# Editing a nanobody against a YjgF family protein

A tyrosine on a helix, offering both an aromatic ring and a hydroxyl group, marks the site studied here on a YjgF family translation initiation inhibitor from Bacillota.

Target sequence: MNIFLKIGDSVPRDDCISEIVQLGDFVYLSGQTGRGTTFHEQCVTACYRVIDVLKDLDLRIDHIVKFTVYLTDISLKDQFISVFKNFVEAPYPAMTIVEVSALENDAMIEIEGIGVNTLRHEKSMQSSNCSDCDDQPTH

Starting nanobody: EVQLVESGGGLVQPGRSLTLSCAASGSTYDRYAMGWYRQAPGKQRELVAAILYRGTKYADSVKGRFTISRDNAKNSIYLQMNSLRPEDTALYYCARFLDLESEEVYWGQGTQVTVSS

Predicted complex (target, then binder):
Amino acid sequence: MNIFLKIGDSVPRDDCISEIVQLGDFVYLSGQTGRGTTFHEQCVTACYRVIDVLKDLDLRIDHIVKFTVYLTDISLKDQFISVFKNFVEAPYPAMTIVEVSALENDAMIEIEGIGVNTLRHEKSMQSSNCSDCDDQPTH
Amino acid sequence: EVQLVESGGGLVQPGRSLTLSCAASGSTYDRYAMGWYRQAPGKQRELVAAILYRGTKYADSVKGRFTISRDNAKNSIYLQMNSLRPEDTALYYCARFLDLESEEVYWGQGTQVTVSS
Repeated sequence: MNIFLKIGDSVPRDDCISEIVQLGDFVYLSGQTGRGTTFHEQCVTACYRVIDVLKDLDLRIDHIVKFTVYLTDISLKDQFISVFKNFVEAPYPAMTIVEVSALENDAMIEIEGIGVNTLRHEKSMQSSNCSDCDDQPTH
Repeated sequence: EVQLVESGGGLVQPGRSLTLSCAASGSTYDRYAMGWYRQAPGKQRELVAAILYRGTKYADSVKGRFTISRDNAKNSIYLQMNSLRPEDTALYYCARFLDLESEEVYWGQGTQVTVSS
């Protein structure tokens, strides 16, 4: 049993798979799919699902350093990017987008990621850089 | 099942203020976009204000006068309407949607705001 493995509280799809795990500073996000009958709806809800699972460890989407995106139709790449840009801002994560023959439950998109938990460093920077953060939450 | 319940409408004099409230029930993660639309008689429904995953958006006609806010603990959004004008008279609808480009929209019943002497 690895006692240092931190896992999220999100209900897993399978009893033997965590939706998110952390070991040390490294974060591993299981592939997330969305809902809906259109590719656009699946992209938006998959992005929200990524965000929801990250919150299990108090993480933001900008803690993901590398995304891997699986599509059943690579010609839809630019439509995915047009959605994804609404969830991120510079500096942008690394990303690979590939076509696969099928995804679980007939999904059109699946998003996984690898991140780094920098919350301790961010908290240290906030303490040293902010003398008047009366109403600012700590991370 | 998503239900949206608006409140806070009424009759007010020009220059006064109102606060609209919208409580969401059912599947209620406030990460989806939510907002206020309005429809005056004989006009099309128009966006008034929205809270998106990143940022807010206001119609030009209300910018600086109206403020949208969100309380995630209560699954609610609010519209603070200051310096009301007769042209703000409309039926105001709370809406929940995936984003501004999505066709899936859940509407409330609407709450009437009437601004007149």

Every structure and effect on binding below was computed, not measured. Residues are numbered sequentially along each chain rather than by an antibody scheme, and belong to the binder unless assigned to the target.

Initially, Y32 in CDR1, Y53 in CDR2 and L98 in CDR3 all met that tyrosine, target Y48. Each variant was made from, and compared with, the parent sequence, meaning the best design so far. Edits were carried forward only where stated.

## R54Q and E104S

R54 in CDR2 hydrogen-bonded to the backbone of target K85 and N86, while E104 in CDR3 formed a salt bridge with target R35. When the binder carried R54Q and E104S, its predicted affinity fell sharply. No reliable pose emerged, and this variant could not separate the two edits.

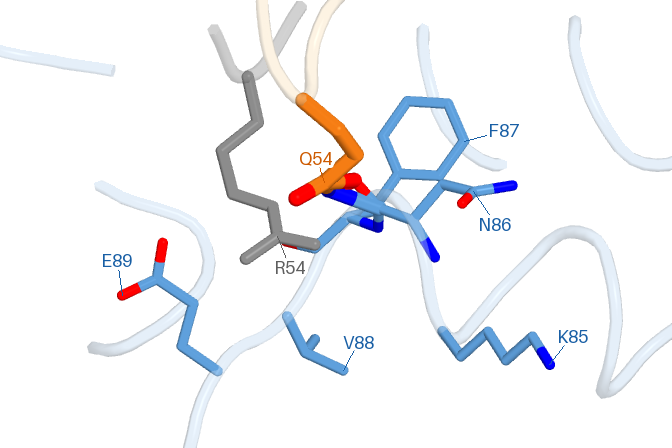
R54Q beside target K85 through E89, with the old side chain gray, the new one orange and target residues blue. Throughout, dashed lines are the polar contacts of just the one model drawn; the description keeps to bonds found in a majority of the models.

## Y29R and Y53G

Y29 in CDR1 grazed target D52, and Y53 lay against target Y48, I51 and F87. With Y29R and Y53G made, modelled binding went far down. The binder could not be placed with confidence. Removing a ring from a hydrophobic patch was a plausible cause, though Y29R may have contributed.

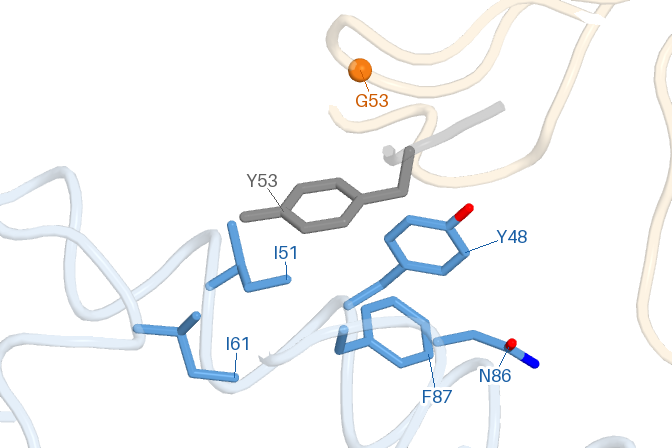
Y53G, overlaid on the parent's pose, near target Y48, I51 and F87.

## E104A

This edit removed the carboxylate that paired with target R35 but also sat near the negative target E41. Against the parent sequence, E104A was predicted to be equivalent. Alanine made no lasting contact, suggesting that the salt bridge offered little net benefit.

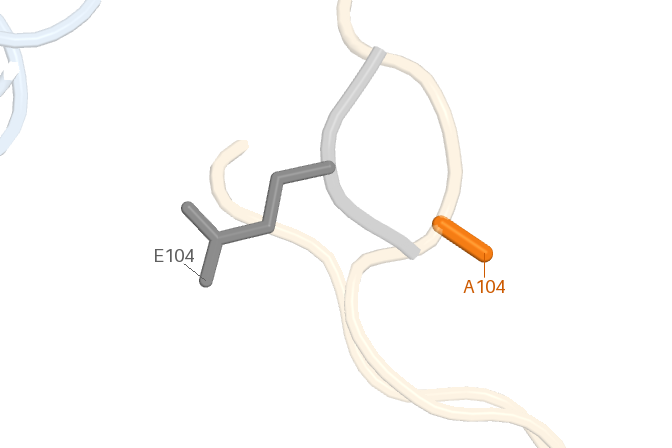
E104A, with the old binder overlaid on the new pose and no target residue close enough to draw.

## E101H and S102T

Both original CDR3 residues only brushed target H40. For E101H with S102T, the computed verdict was strongly unfavorable. There was no dependable pose, and such faint original contacts did not explain the loss.

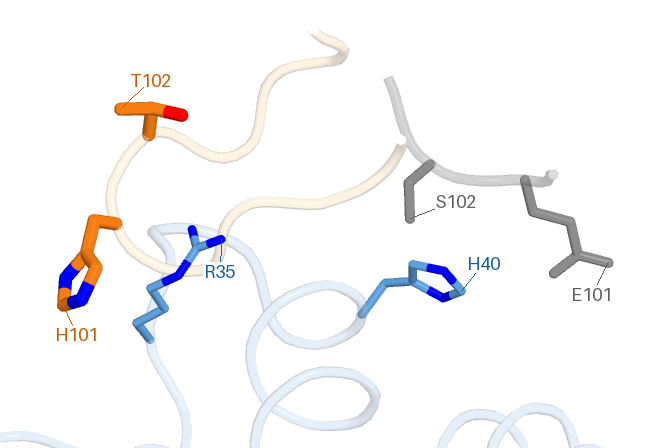
E101H and S102T, overlaid on the parent's pose, near target R35 and H40.

## R31Y and R54L

R31 in CDR1 formed a salt bridge with target D52 but lay near the positive target K55, while R54 bonded to the target backbone. Once the binder carried R31Y and R54L, its predicted affinity rose, and this variant became the parent sequence.

Y31 packed against and hydrogen-bonded to target Y48 and D52, the bond to the tyrosine involving backbone. L54 covered target N86 through E89, although Y53 lost its packing with target Y48. Reduced repulsion and added nonpolar contact could both have helped.

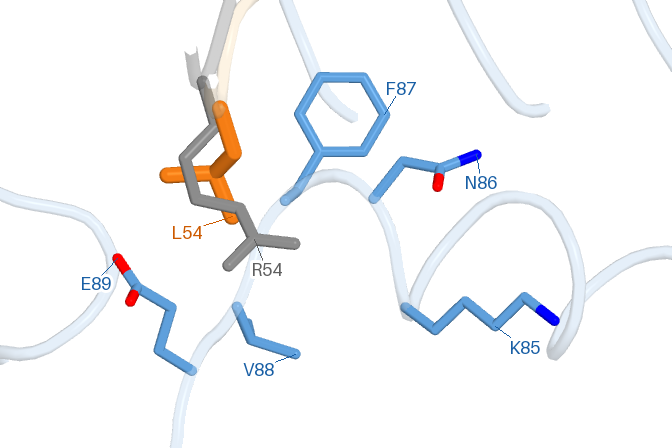
R54L beside target K85 through E89.

## E104D

E104 still paired with target R35, and aspartate offered the same charge on a shorter arm. With E104D made, expected binding went down. D104 held no stable contact. Since alanine had given up the same bridge harmlessly, the cost may have come from a poorly placed charge.

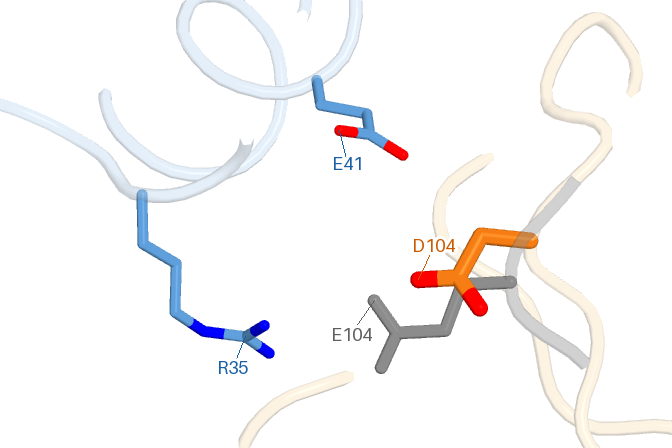
E104D near target R35 and E41.

## D99L and E104D

D99 in CDR3 touched and hydrogen-bonded to target H40, while E104 bridged to target R35. Relative to the parent sequence, D99L with E104D was modelled as worse.

L99 reached target V44, V83 and N86, and D104 sat near the like-charged target E41. L98 traded target T45 for target V44, and E101 left target H40. Because E104D was unfavorable alone, leucine's share remained unclear.

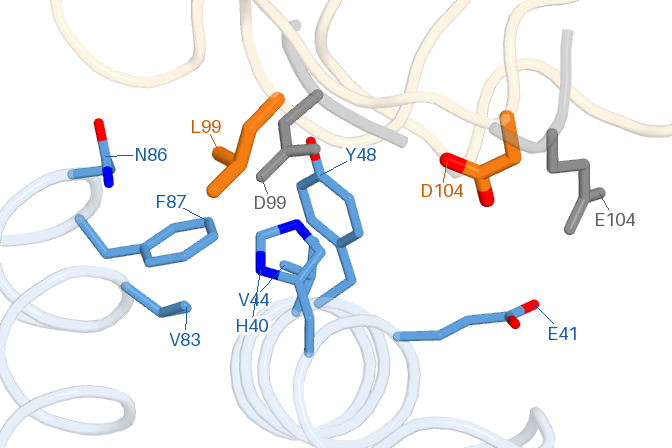
D99L and E104D with target H40, E41, V44, V83 and N86.

## L98S

L98 rested against target E41 and T45 and made a backbone hydrogen bond with target Y48. On L98S, the predicted verdict was heavily unfavorable. No convincing pose was found. Serine can form the same backbone bonds, so the loss probably reflected leucine's missing nonpolar bulk.

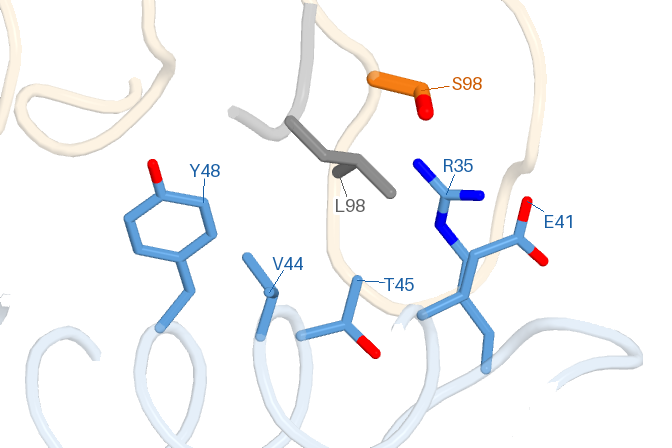
L98S, overlaid on the parent's pose, near target E41, T45 and Y48.

## Y32M

Y32 leaned on target Y48. When the binder carried Y32M, its computed affinity rose, and the edit joined the parent sequence.

M32 kept that contact, while Y29 gained a hydrogen bond to target R35 and packing against target T45 and Y48. Flexible methionine may have let the nearby ring settle, a reminder to look beyond the edited residue.

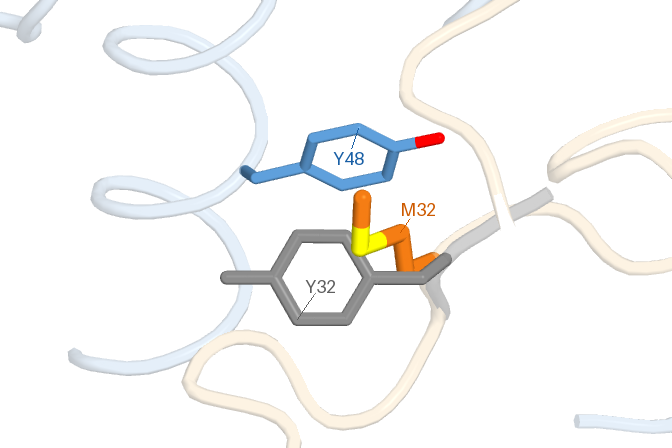
Y32M beside target Y48.

## D30N and L98Y

D30 in CDR1 paired with target K55 and made a backbone hydrogen bond with target D52, despite their shared charge. L98 contacted target T45 and Y48. With D30N and L98Y made, predicted binding stayed about level.

N30 kept the backbone bond and replaced the salt bridge with packing and another hydrogen bond to target D52. Y98 added contact with target V44 and bonded to target R35, which Y29 released. Gains and losses may have cancelled.

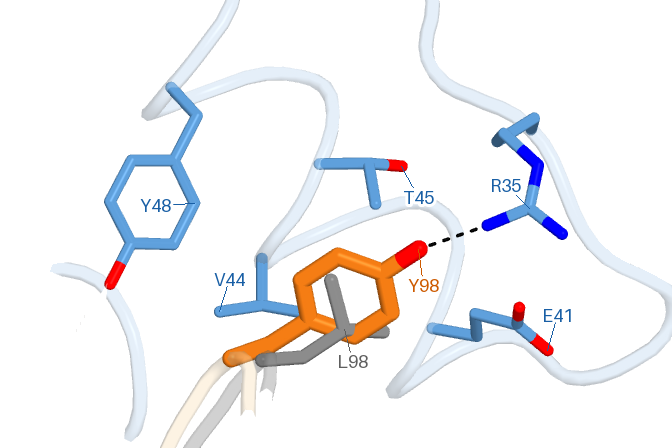
L98Y among target R35, V44, T45 and Y48.

## Y31L and S102Y

By now Y31 lay against target I51 and K55, while S102 skimmed target H40 and E41. Compared with the parent sequence, Y31L with S102Y was predicted to be far worse.

L31 made only glancing contacts, and Y102 made none that persisted. M32 lost target Y48, and E104 lost target R35, suggesting a disturbance beyond the edited positions.

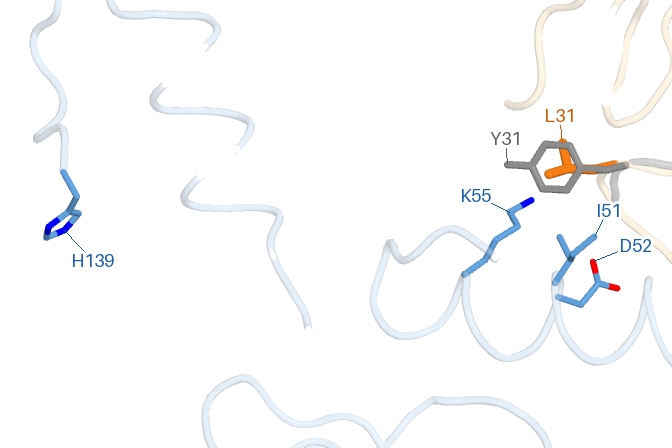
Y31L near target I51, D52 and K55.

## Y31R

This edit restored the original arginine in place of the ring touching target I51 and K55. For Y31R, the modelled verdict was unfavorable. R31 only grazed target Y48 and K55. A positive charge near that lysine was a likely liability, hinting that R31Y had contributed to the earlier gain.

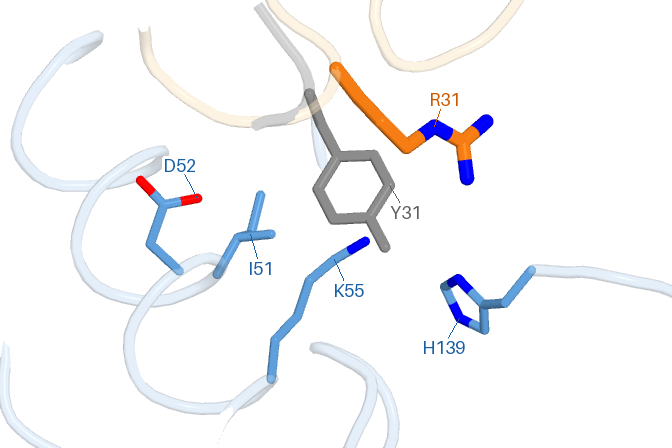
Y31R near target I51, D52 and K55.

## E104S

E104 lay near both its partner, target R35, and the like-charged target E41. When the binder carried E104S, its expected affinity held steady.

S104 hydrogen-bonded to target E41, and Y29 lost its bond to target R35. The salt bridge again looked dispensable. This cast suspicion on R54Q in the first variant, although the parent sequence had since changed.

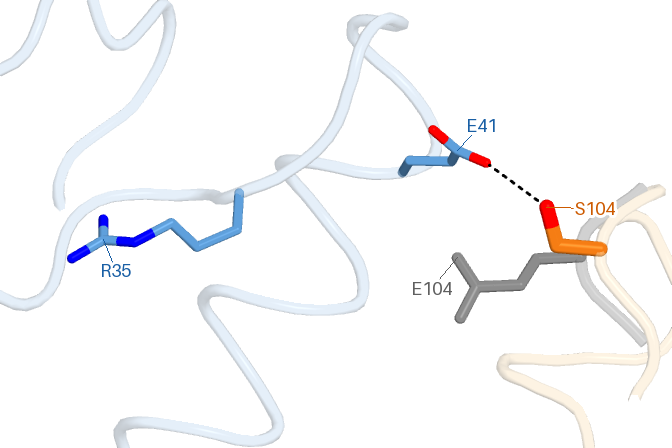
E104S near target R35 and E41.

## Y31L

Here the ring against target I51 and K55 was exchanged for leucine with no accompanying edit. With Y31L made, computed binding stayed roughly put.

L31 merely brushed target Y48, I51 and K55, so arginine's penalty probably involved charge more than lost packing. The result also implicated S102Y, alone or in combination, in the earlier steep drop.

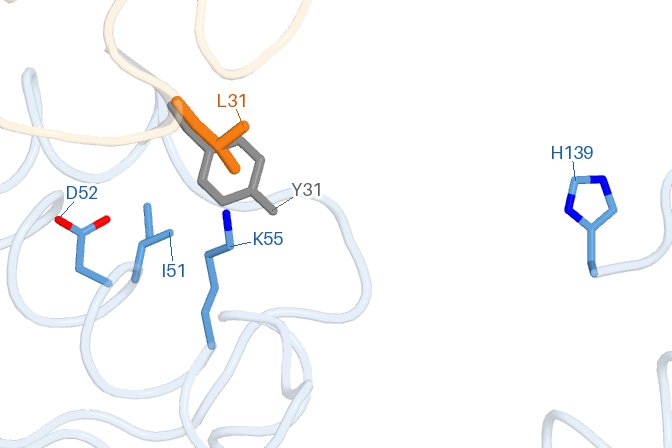
Y31L beside target I51, D52 and K55.

## Y29D and L54H

Y29 bonded to target R35 and rested on target T45 and Y48, while L54 covered target N86 through E89. Against the parent sequence, Y29D with L54H was computed to be much worse. No trustworthy pose remained. Both edits made packing residues more polar, and either could have been responsible.

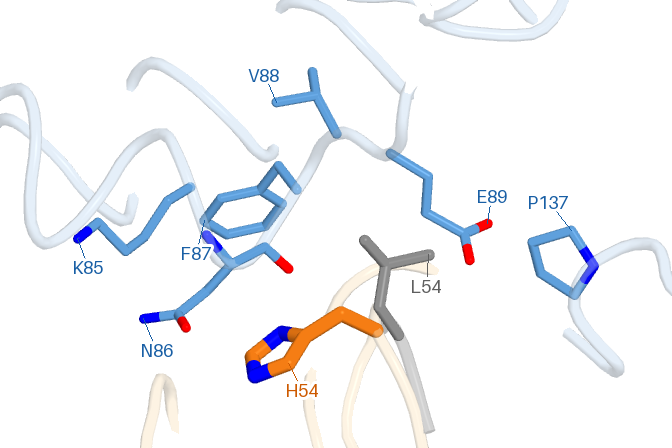
L54H, overlaid on the parent's pose, beside target K85 through E89.

## Y29T and D99L

Y29 engaged target R35, T45 and Y48, and D99 hydrogen-bonded to target H40. For Y29T with D99L, the predicted verdict was strongly unfavorable.

The pose shifted, leaving T29 without a steady partner and L99 against target V44, V83 and N86. L98 gained target V44 and S102 bonded to target H40, but D30 lost target D52 and K55. The new CDR3 contacts apparently could not make up for a loosened CDR1.

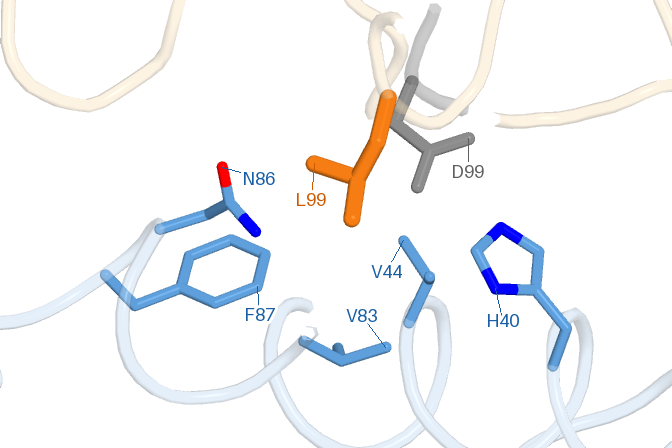
D99L among target H40, V44, V83 and N86.

## D30R and L54R

D30 paired with target K55 while sitting near the negative target D52, and L54 lay across target N86 through E89. Once the binder carried D30R and L54R, its modelled affinity rose, and both edits entered the parent sequence.

R30 kept the backbone bond, packed along target D52 and K55, and formed a salt bridge with target D56. R54 bonded to the backbone of target K85 and V88, touched target F87 and V88, and paired with target E89. Matching these acidic residues seemingly outweighed the loss of M32's contact with target Y48 and of the links from Y29 and E104 to target R35. Neither edit was tested alone.

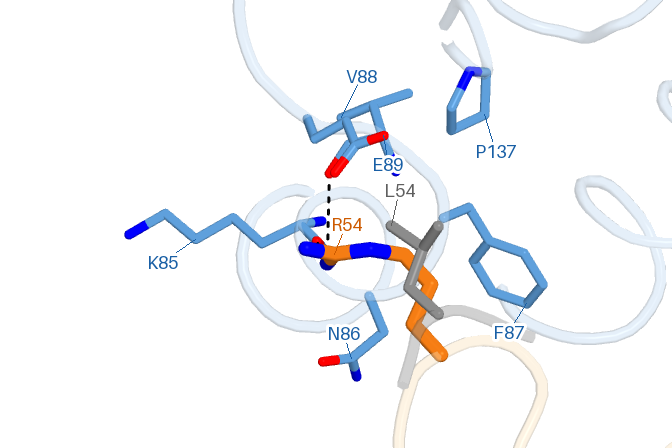
L54R beside target K85 through E89.

## D99Q

D99 both packed against and hydrogen-bonded to target H40. With D99Q made, predicted binding went down steeply.

Q99 kept both interactions, but A33 lost a backbone bond with target Y48, L98 lost target E41, and E101 lost target H40. Only Y29 gained a contact, with target D52. The longer, neutral side chain may have held its partner at the cost of displacing its neighbors.

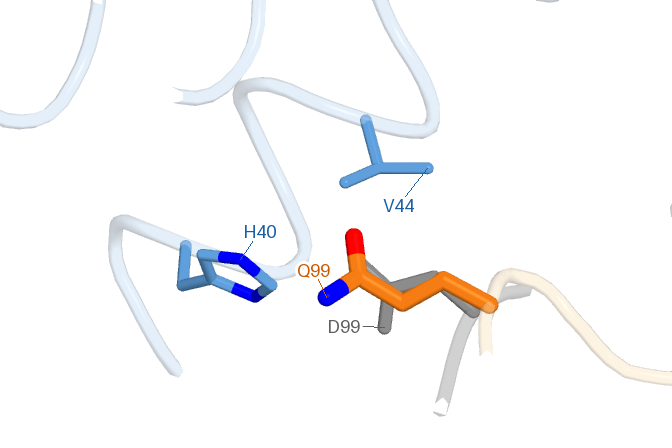
D99Q near target H40 and V44.

## The resulting design

Best sequence overall: EVQLVESGGGLVQPGRSLTLSCAASGSTYRYMAMGWYRQAPGKQRELVAAILYRGTKYADSVKGRFTISRDNAKNSIYLQMNSLRPEDTALYYCARFLDLESEEVYWGQGTQVTVSS

This design carried D30R, R31Y and Y32M, with position 54 back at arginine. It was predicted to bind far better than the starting nanobody, through a confidently modelled interface.

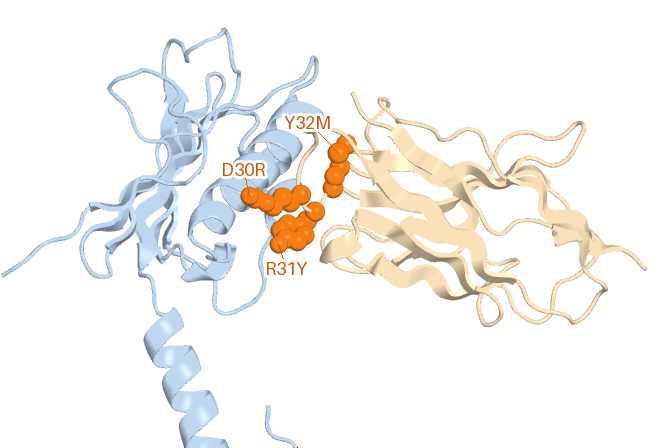
The final complex, with the target pale blue, the binder pale orange and side chains that differ from the start as orange spheres.

## What this target wants

The predictions favored large aromatic or aliphatic side chains around target Y48, supplied by Y29, Y53 and L98, although only position 98 was edited alone. Methionine was preferred to tyrosine at 32, and uncharged tyrosine or leucine suited 31. Around this core, the models favored a short aspartate at 99 for target H40, and arginines at 30 and 54, taken together, for target D56 and E89. Position 104 tolerated alanine or serine.

The predictions argued against serine at 98, glutamine at 99, arginine at 31, aspartate at 104 and probably tyrosine at 102. Less certainly, since the edits came in pairs, they also discouraged removing the rings at 29 and 53, placing glutamine or histidine at 54 or leucine at 99, and combining E101H with S102T.